# Minibinder mutations against a Bacillus response regulator

The target was a response regulator from Bacillus, possibly a single domain of it.

Target sequence: MKVRIELDPSQDEVEIIIKTKEVTDEIQQILKIIEGGNVNQIVGVLNQQYYLLNLNDIYWFYTEERKVMAQTKKGSLEVKARLYELEEQLAAKRFARFSKSILANLGHVKSFEMSFSGSMCAHFSNGMKEYVSRKYVPLIKEALNIGGG

Starting binder: DNKMKLISETENEKVYQKIRRTKGKTLTTTIRIIKQKDGSWIIRIRFRGSGGQRVSLQYVLVIAMIIAKVL

Predicted starting complex, target first:
């Protein structure tokens, strides 16, 4: 089986071409994923190697030195995307903006603590914490009223 | 509205298409399944954006890597 990807950025078009001796159950499962449009993975890069990351293993995305990084249980990997693109892609996946530089997985937040200044501190299931800047606190409160669906 | 539909069928080719429209932007996904004369198959999966809709490179890479892991 051979797979080829053809990109045409000038026409906003991408084509994946699969050549195979038979259409296996695995290929049929891939076609069903594409039909539904529901993908729960992100591609991360570490040491020039590409890794398929499960969304459930990502605590947040953040910007660092003009790169977007994914903080995972096993460390940080670069993600070849802009933070706003990830925000759009993951809008239905319980990710929410904490600041200009952080897009966080609300599924991993155990609790929020309000500060006296009106910001929030989110406590994650891995024992880490991240802050929601004051500007974004209303958006997080709104997301929490919808979160759980 | 946004369902994958069979839009063309011949003896050796089936074409499925889904059109997703959001605020004047359109993403078209086309799956073309072709049976070749030697009994093998070609499957072409095309993503096309219009009206300012871009095709997410990250999404395409995820699909490609899922395909590669199945092999």
């Amino acid at each position: 089986m051979k797979v080829r990807i053809e990109l045409d950025p000038s026409q906003d078009e991408v084509e994946i071409i699969i050549k195979t001796k038979e259409v296996t159950d695995e290929i049929q499962q891939i076609l069903k994923i594409i039909e539904g449009g529901n993908v729960n993975q992100i591609v991360g890069v570490l040491n020039q190697q590409y890794y398929l990351l499960n969304l459930n293993d990502i605590y947040w995305f953040y910007t660092e030195e003009r790169k977007v990084m994914a903080q995972t249980k096993k460390g940080s990997l670069e993600v070849k995307a802009r933070l706003y693109e990830l925000e759009e892609q993951l809008a239905a996946k319980r990710f929410a903006r904490f600041s200009k530089s952080i897009l966080a997985n609300l599924g991993h937040v155990k609790s929020f603590e309000m500060s006296f200044s009106g910001s929030m501190c989110a406590h994650f299931s891995n024992g880490m914490k991240e802050y929601v800047s004051r500007k974004y606190v209303p958006l997080i409160k709104e997301a929490l009223n919808i979160g759980g669906g | 509205d946004n369902k994958m539909k069979l839009i063309s069928e011949t003896e050796n080719e089936k074409v499925y298409q889904k059109i997703r429209r959001t605020k004047g932007k359109t993403l078209t996904t086309t799956i073309r399944i072709i049976k070749q004369k030697d009994g093998s198959w070609i499957i072409r999966i095309r993503f096309r954006g219009s009206g300012g809709q871009r095709v997410s490179l990250q999404y395409v890479l995820v699909i490609a890597m899922i395909i590669a892991k199945v092999l």

Each effect reported here rests on how a structure prediction rated the interface, so structures and outcomes alike were computed, not measured.

## The paired strand and its surroundings

The first candidate altered the starting binder, which served as the reference, with aspartate in place of Lys18 (strand 2), lysine in place of Arg44 (strand 4) and valine in place of Lys69 (helix). Predicted affinity held level. Lys44 still lay against target Glu15 and Ile17 but lacked arginine's salt bridge, and Asp18 gave up a hydrogen bond to the backbone of target Glu35. Neither bond seemed essential, though new contacts from binder Leu71 may have compensated.

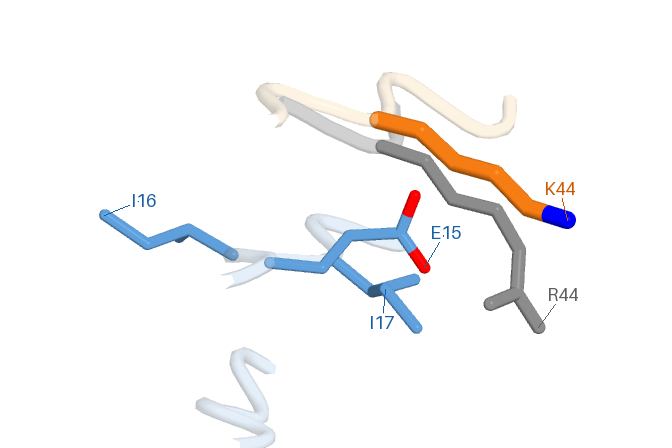
Lysine (new, orange) in place of binder Arg44 (old, gray), with target Glu15, Ile16 and Ile17 in blue. These views use one predicted model apiece and draw its polar contacts as dashes; the text goes by what most predictions agree on, which may be fewer bonds.

Methionine in place of Arg54 and isoleucine in place of Val55, both in the loop after strand 4, left the modelled interface about as good. Both gained backbone hydrogen bonds to target Asp12, and Ile55 spread from target Val14 onto Asp12 and Glu13, without evident benefit.

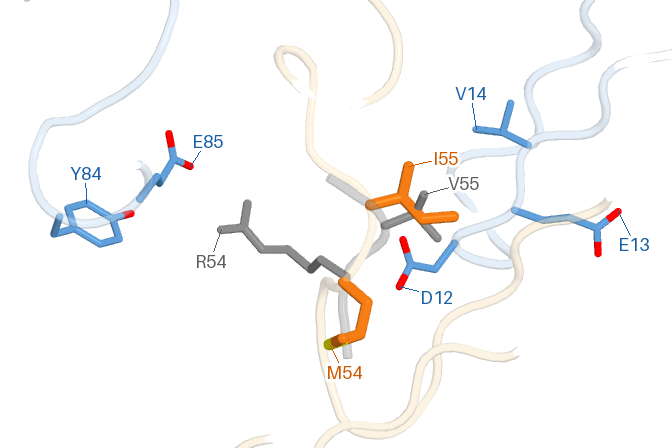
Methionine in place of Arg54 and isoleucine in place of Val55, near target Asp12, Glu13 and Val14.

With valine in place of Ile45 and glutamate in place of Gly49, both on strand 4, predicted affinity fell. Backbone pairing with target Ile16 and Asp12 survived, but the shorter Val45 no longer reached target Leu31. Thinner hydrophobic packing may have been responsible, or the loss of glycine's flexibility, or an added acid beside target Asp12.

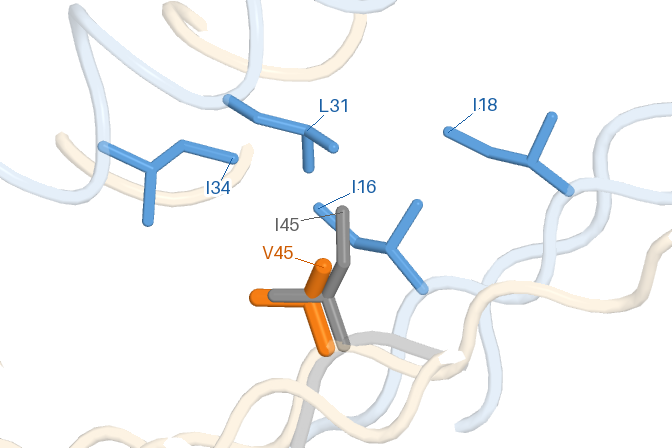
Valine in place of Ile45, with target Ile16, Leu31 and Ile34.

The next candidate had tyrosine in place of Arg44 and threonine in place of Arg48 on strand 4, plus phenylalanine in place of Leu61 in the helix. It was a comparable predicted binder. Tyr44 covered target Glu15 and Ile17 without a salt bridge, Thr48 swapped a salt bridge to target Glu13 for a hydrogen bond, and Phe61 only grazed target Val43. These acids apparently accepted neutral partners.

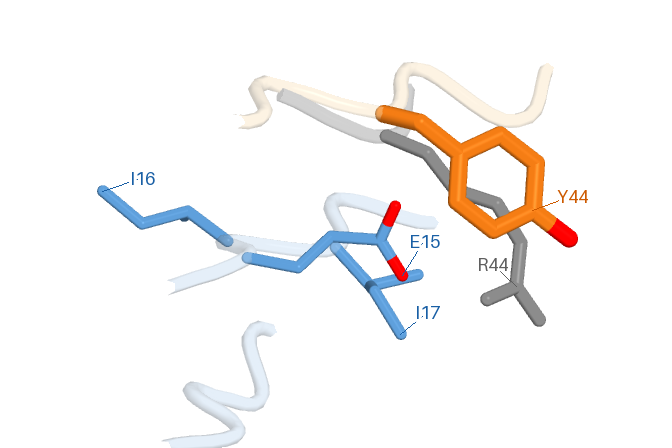
Tyrosine in place of Arg44, beside target Glu15 and Ile17.

Leucine in place of Ile33 (strand 3), alanine in place of Phe47 (strand 4) and asparagine in place of Arg54 (loop) made a poorer predicted binder. Ala47 kept the backbone pairing with target Val14 but lost the ring's contact with target Ile34. The other two positions had been marginal, so a gap in the hydrophobic packing was the likeliest explanation.

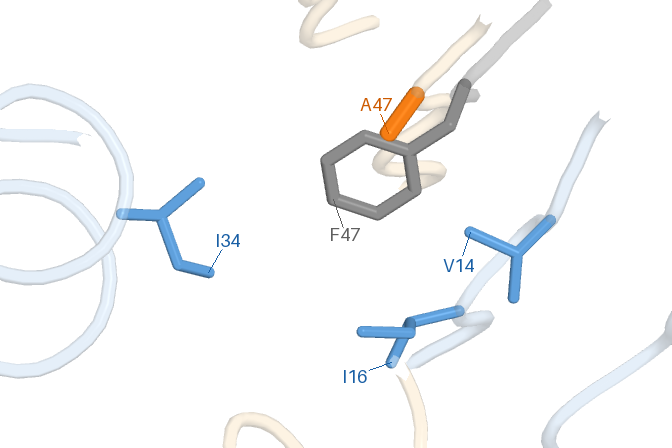
Alanine in place of Phe47, with target Val14, Ile16 and Ile34.

Valine in place of Arg44, tyrosine in place of Arg46 and alanine in place of Leu61 had no clear effect on predicted affinity. Both strand positions lost their salt bridges, but Val44 still touched target Glu15, and Tyr46 lay across Glu13 and Glu15 with a hydrogen bond to the former. Valine and tyrosine both suit β-strands, which may have helped.

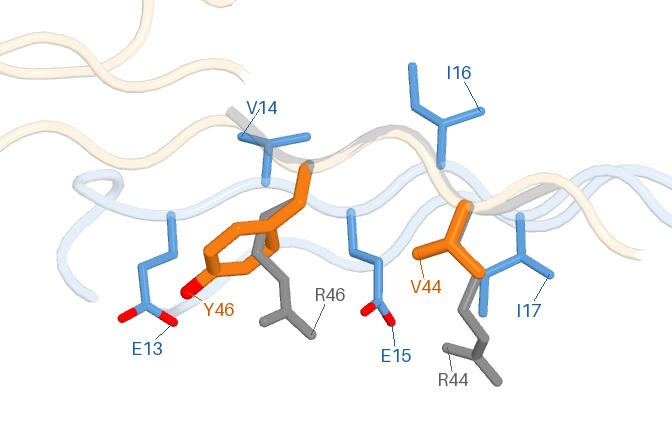
Valine in place of Arg44 and tyrosine in place of Arg46, over target Glu13, Glu15 and Ile17.

## The face against the target's helix

With glutamine in place of Lys18 on strand 2 and isoleucine in place of Val70 near the helix end, predicted affinity rose, and this candidate became the reference. Gln18 made the same hydrogen bond to the backbone of target Glu35, while Ile70 kept target Glu26 and let go of Ile30. Those contacts hardly explained the gain. A wider shift may have contributed: binder Met4 gained target Ile34 and a backbone hydrogen bond to Glu35, and binder Tyr16 reached target Leu31.

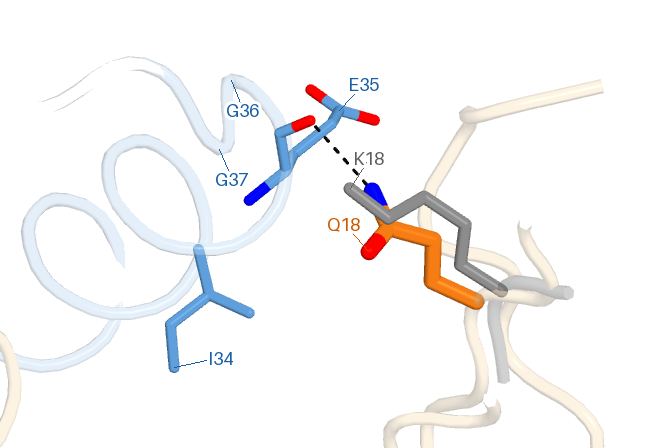
Glutamine in place of Lys18, near target Ile34, Glu35 and Gly36.

Leucine in place of Ile31 on strand 3 was then combined with lysine in place of Ile66 and methionine in place of Lys69 in the helix. The modelled interface improved, and all three were carried into the new reference. Binder Leu31 sat on target Ile30 and Ile34, where isoleucine had met target Leu31 and Ile34. Lys66 left target Val39 to lie along Ile33 and hydrogen bond to Gln41, a fitting use of a greasy stem with a polar tip. Met69 merely brushed target Leu52. No mutation could be credited alone.

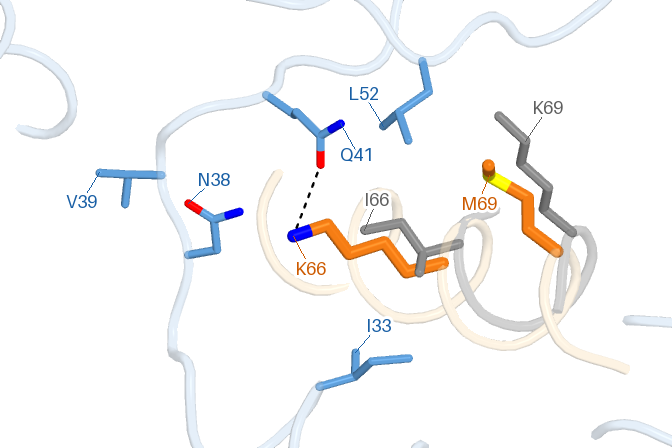
Lysine in place of Ile66 and methionine in place of Lys69, with target Ile33, Gln41 and Leu52.

## Strand 4 and the middle of the binder helix

Leucine in place of Arg46, valine in place of Phe47 and, in the following loop, aspartate in place of Gln53 gave a similar predicted binder. Leu46 covered target Glu13 and Glu15 without salt bridges, and Asp53 came near the like charge of target Glu88. Val47 kept its backbone pairing but lost contact with target Ile16. The ring was thus dispensable in this reference, perhaps because valine retains more bulk and strand preference than alanine.

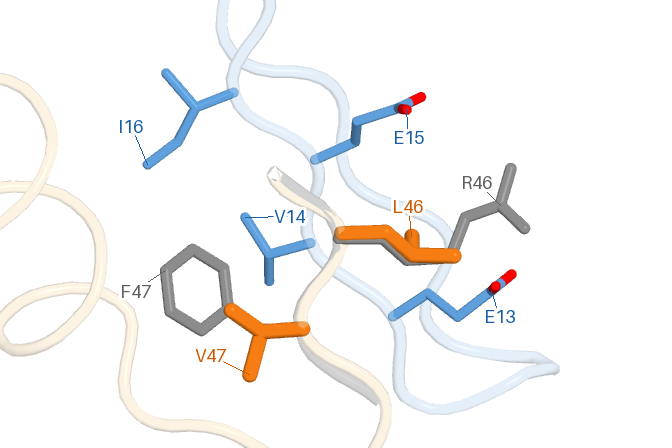
Leucine in place of Arg46 and valine in place of Phe47, along target Glu13 to Ile16.

When leucine in place of Ile43 (strand 4) accompanied proline in place of Met65 (helix), predicted affinity fell sharply. Leu43 preserved both the pairing with target Ile18 and the contact with Val23. Met65 had rested on target Val43, Tyr50, Tyr51 and Leu52, and proline held none of them. Proline also disrupts a helix's backbone hydrogen bonding, making it the probable cause on both grounds.

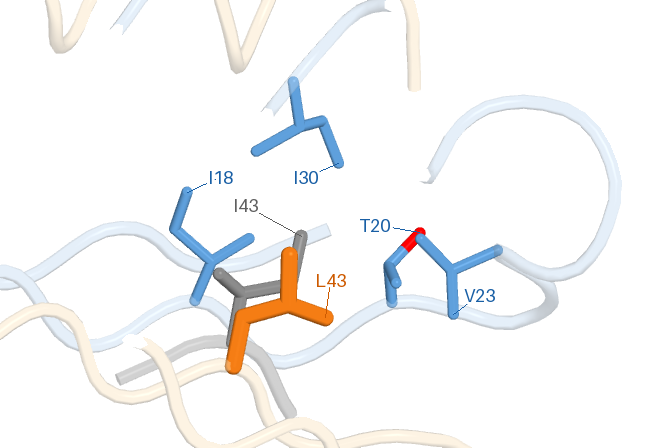
Leucine in place of Ile43, with target Ile18, Thr20 and Val23.

## Around target Leu31 and Ile34

Lysine in place of Gln18, isoleucine in place of Leu31 and valine in place of Ile70 restored three starting residues. The modelled interface deteriorated. Lys18 bonded to the backbone of target Ile34 and Glu35, and Val70 returned to target Glu26 and Ile30, but Ile31 traded target Ile30 and Ile34 for Leu31. Binder Met4 also lost much of its hold on the target helix. Lys66 and Met69 were evidently not enough to sustain the reference's standing.

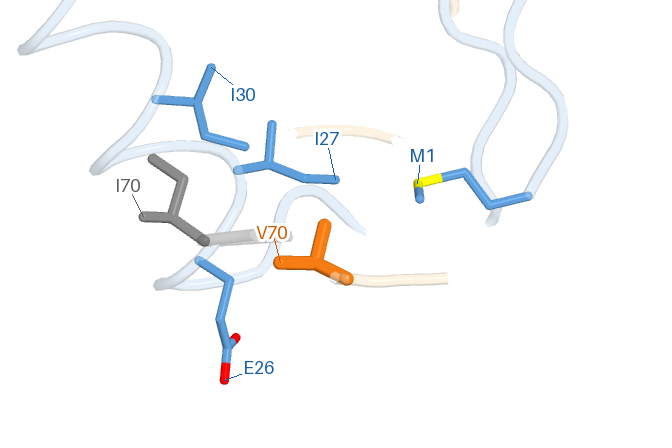
Valine in place of Ile70, with the old binder laid onto the new pose, near target Glu26 and Ile30.

Predicted affinity was essentially unchanged by leucine in place of Met4, in the N-terminal loop, and valine in place of Leu31. Leu4 reproduced methionine's contacts with target Leu31, Ile34 and Glu35, whereas Val31 only skimmed the target helix. Close packing from binder position 31 therefore seemed optional here.

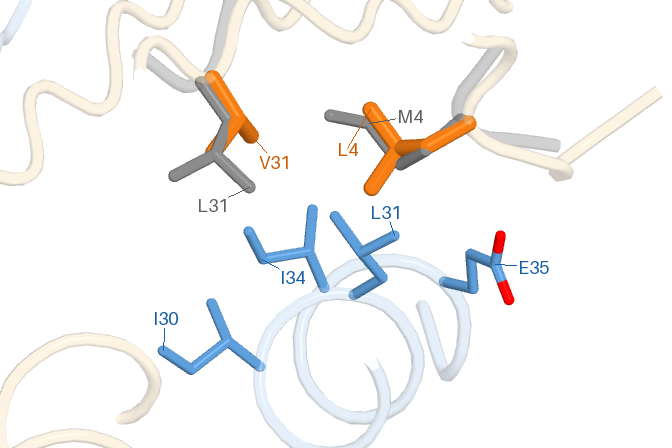
Leucine in place of Met4 and valine in place of Leu31, against target Ile30, Leu31, Ile34 and Glu35.

## The ends of strand 4

A candidate with leucine in place of Lys14 (strand 2), tyrosine in place of Trp41 (strand 4) and proline in place of Val55 (loop) was neither a better nor a poorer predicted binder. The smaller ring of Tyr41 lost target Thr24 but retained Glu22, Val23 and the pairing with Thr20. Pro55 loosened from target Val14, and position 14 of the binder stayed peripheral.

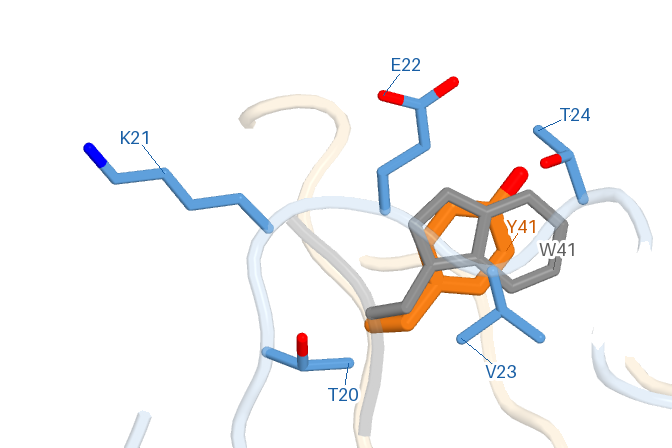
Tyrosine in place of Trp41, beside target Thr20, Glu22, Val23 and Thr24.

Asparagine in place of Gly49 and, in the helix, alanine in place of Val62 lowered predicted affinity. Asn49 still paired with target Asp12. Ala62 lacked valine's packing against target Gln41 and Leu52, and binder Lys66 lost its bond to Gln41. That loosening was a plausible cause, but this was also another decline involving Gly49.

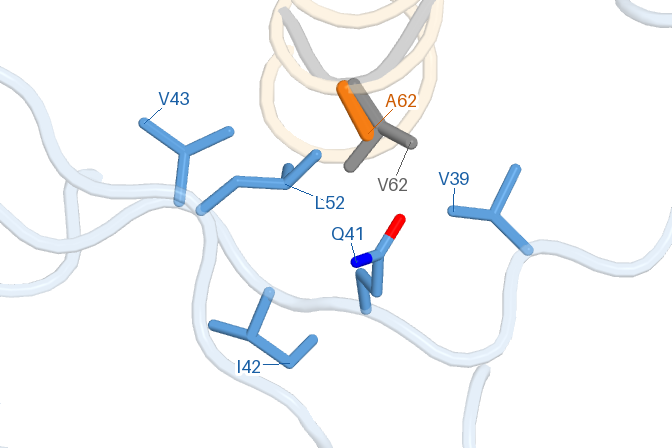
Alanine in place of Val62, with target Gln41, Val43 and Leu52.

The modelled interface held steady with asparagine in place of Ser40, tyrosine in place of Trp41 and valine in place of Ile70. Asn40, at the start of strand 4, remained marginal, and Tyr41 behaved as before. Val70 kept target Gln29 and added Ile33, suggesting that isoleucine was not required there.

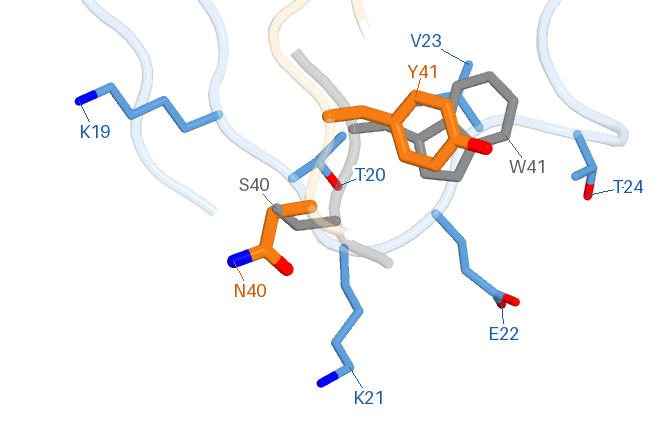
Asparagine in place of Ser40 and tyrosine in place of Trp41, along target Lys19 to Thr24.

## Along the binder helix

Glycine in place of Lys14 and valine in place of Ile63 produced an equivalent predicted binder. Gly14 gave up only a faint touch on target Ile27. Val63 stayed on target Ile16 but withdrew from Ile33 and Ile34, so a slightly smaller hydrophobic residue appeared sufficient.

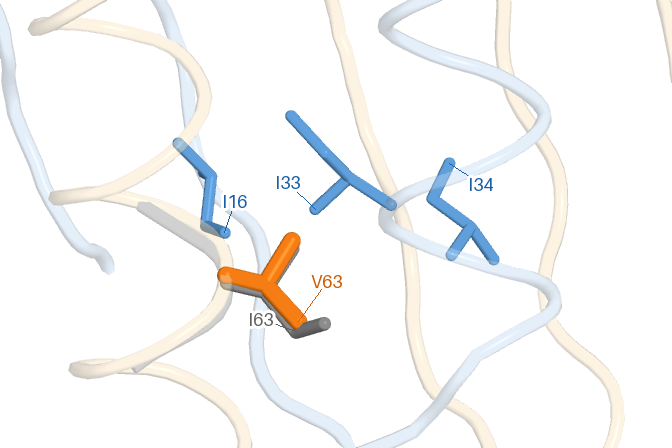
Valine in place of Ile63, with target Ile16, Ile33 and Ile34.

With leucine in place of Ala64 and arginine in place of Ala68, predicted affinity barely moved. Leu64 extended from target Ile16 to Val3 and Ile5, and Arg68 reached target Met1. Meanwhile binder Ile45 and Ile63 lost target Ile16, and binder Val60 lost Ile5, so the extra bulk seemed to redistribute the packing.

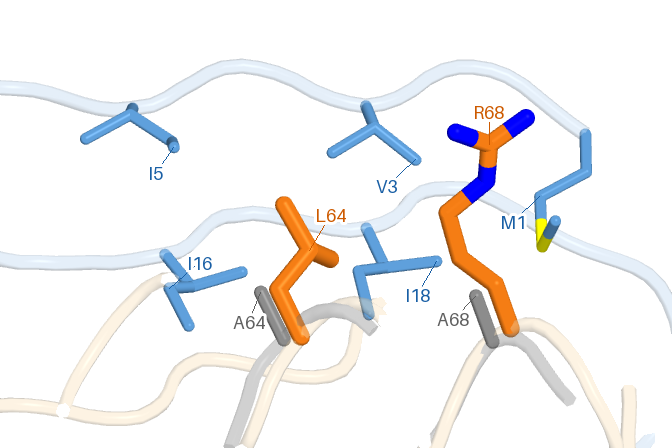
Leucine in place of Ala64 and arginine in place of Ala68, near target Met1, Val3, Ile5 and Ile16.

Glutamine in place of Arg20 on strand 2, together with valine in place of Ala64, left the modelled interface on a par with the reference. Gln20 dropped arginine's hydrogen bonds to the backbone of target Ile34 and Glu35 at no apparent cost. Val64 met target Ile16 as alanine had, while binder Val60 and Ile63 again lost contacts.

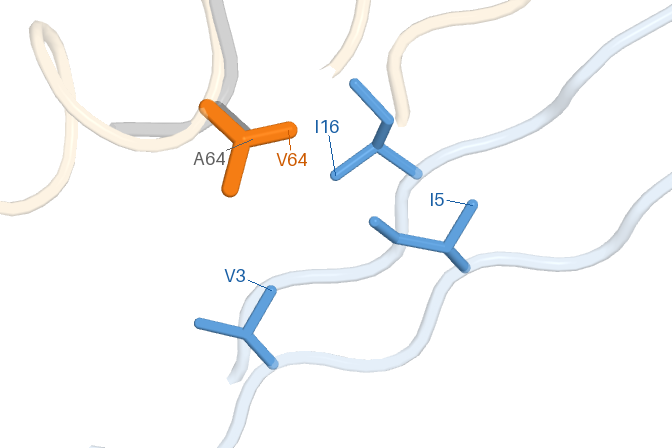
Valine in place of Ala64, with target Val3, Ile5 and Ile16.

Aspartate in place of Gln18, alanine in place of Val62 and tyrosine in place of the terminal Leu71 yielded a poorer predicted binder. Tyr71 added target Thr20 and a hydrogen bond to the backbone of Glu22, but Asp18 made no lasting contact, and Ala62 exchanged target Gln41 and Leu52 for Asn38. Aspartate had been tolerated in the starting binder, whereas Ala62 had already featured in a decline, which pointed tentatively to position 62.

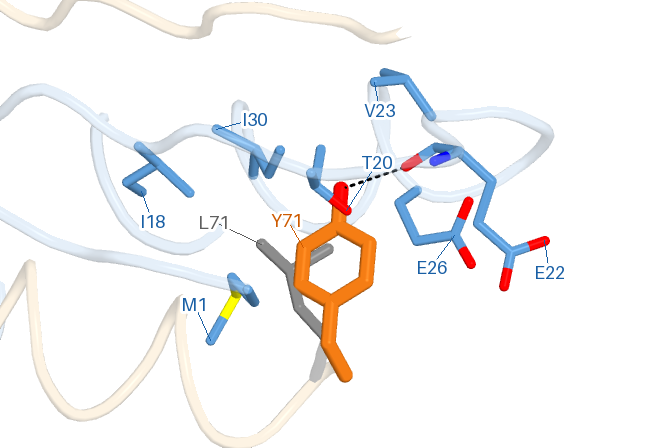
Tyrosine in place of Leu71, with target Met1, Thr20, Glu22 and Glu26.

## The interface as a whole

The best design carried Gln18, Leu31, Lys66, Met69 and Ile70. It was a far better predicted binder than the start, with a confidently modelled interface.

Final binder: DNKMKLISETENEKVYQQIRRTKGKTLTTTLRIIKQKDGSWIIRIRFRGSGGQRVSLQYVLVIAMKIAMIL

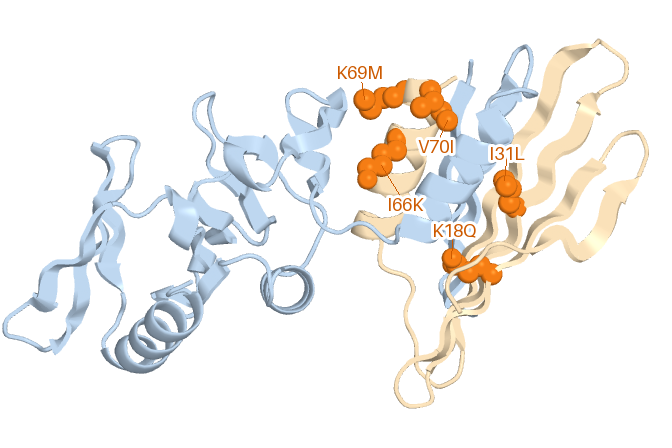
The whole final complex, with the target in pale blue, the binder in pale orange and side chains that differ from the start as orange spheres.

The predictions favored a binder strand paired through residues 41, 43, 45, 47 and 49 with the target's strand from Thr20 back to Asp12. Its side chains did well as an aromatic at 41, isoleucine at 45, and phenylalanine or valine at 47. Positions 44, 46 and 48, facing the target's acids, tolerated neutral residues.

They also favored an intact binder helix, with hydrophobic residues at 60, 63 and 67 against the target's isoleucine-rich surface, valine at 62, and methionine at 65 on target Val43 and Tyr50 to Leu52. Lysine at 66 suited the boundary between target Ile33 and Gln41, and methionine or leucine at binder position 4 covered target Leu31 and Ile34.

Since mutations were always tested in groups, the warnings remained inferences. The predictions argued most strongly against proline at 65, and more tentatively against alanine at 47 or 62, valine at 45, replacing Gly49, and restoring the starting residues at 18, 31 and 70 together.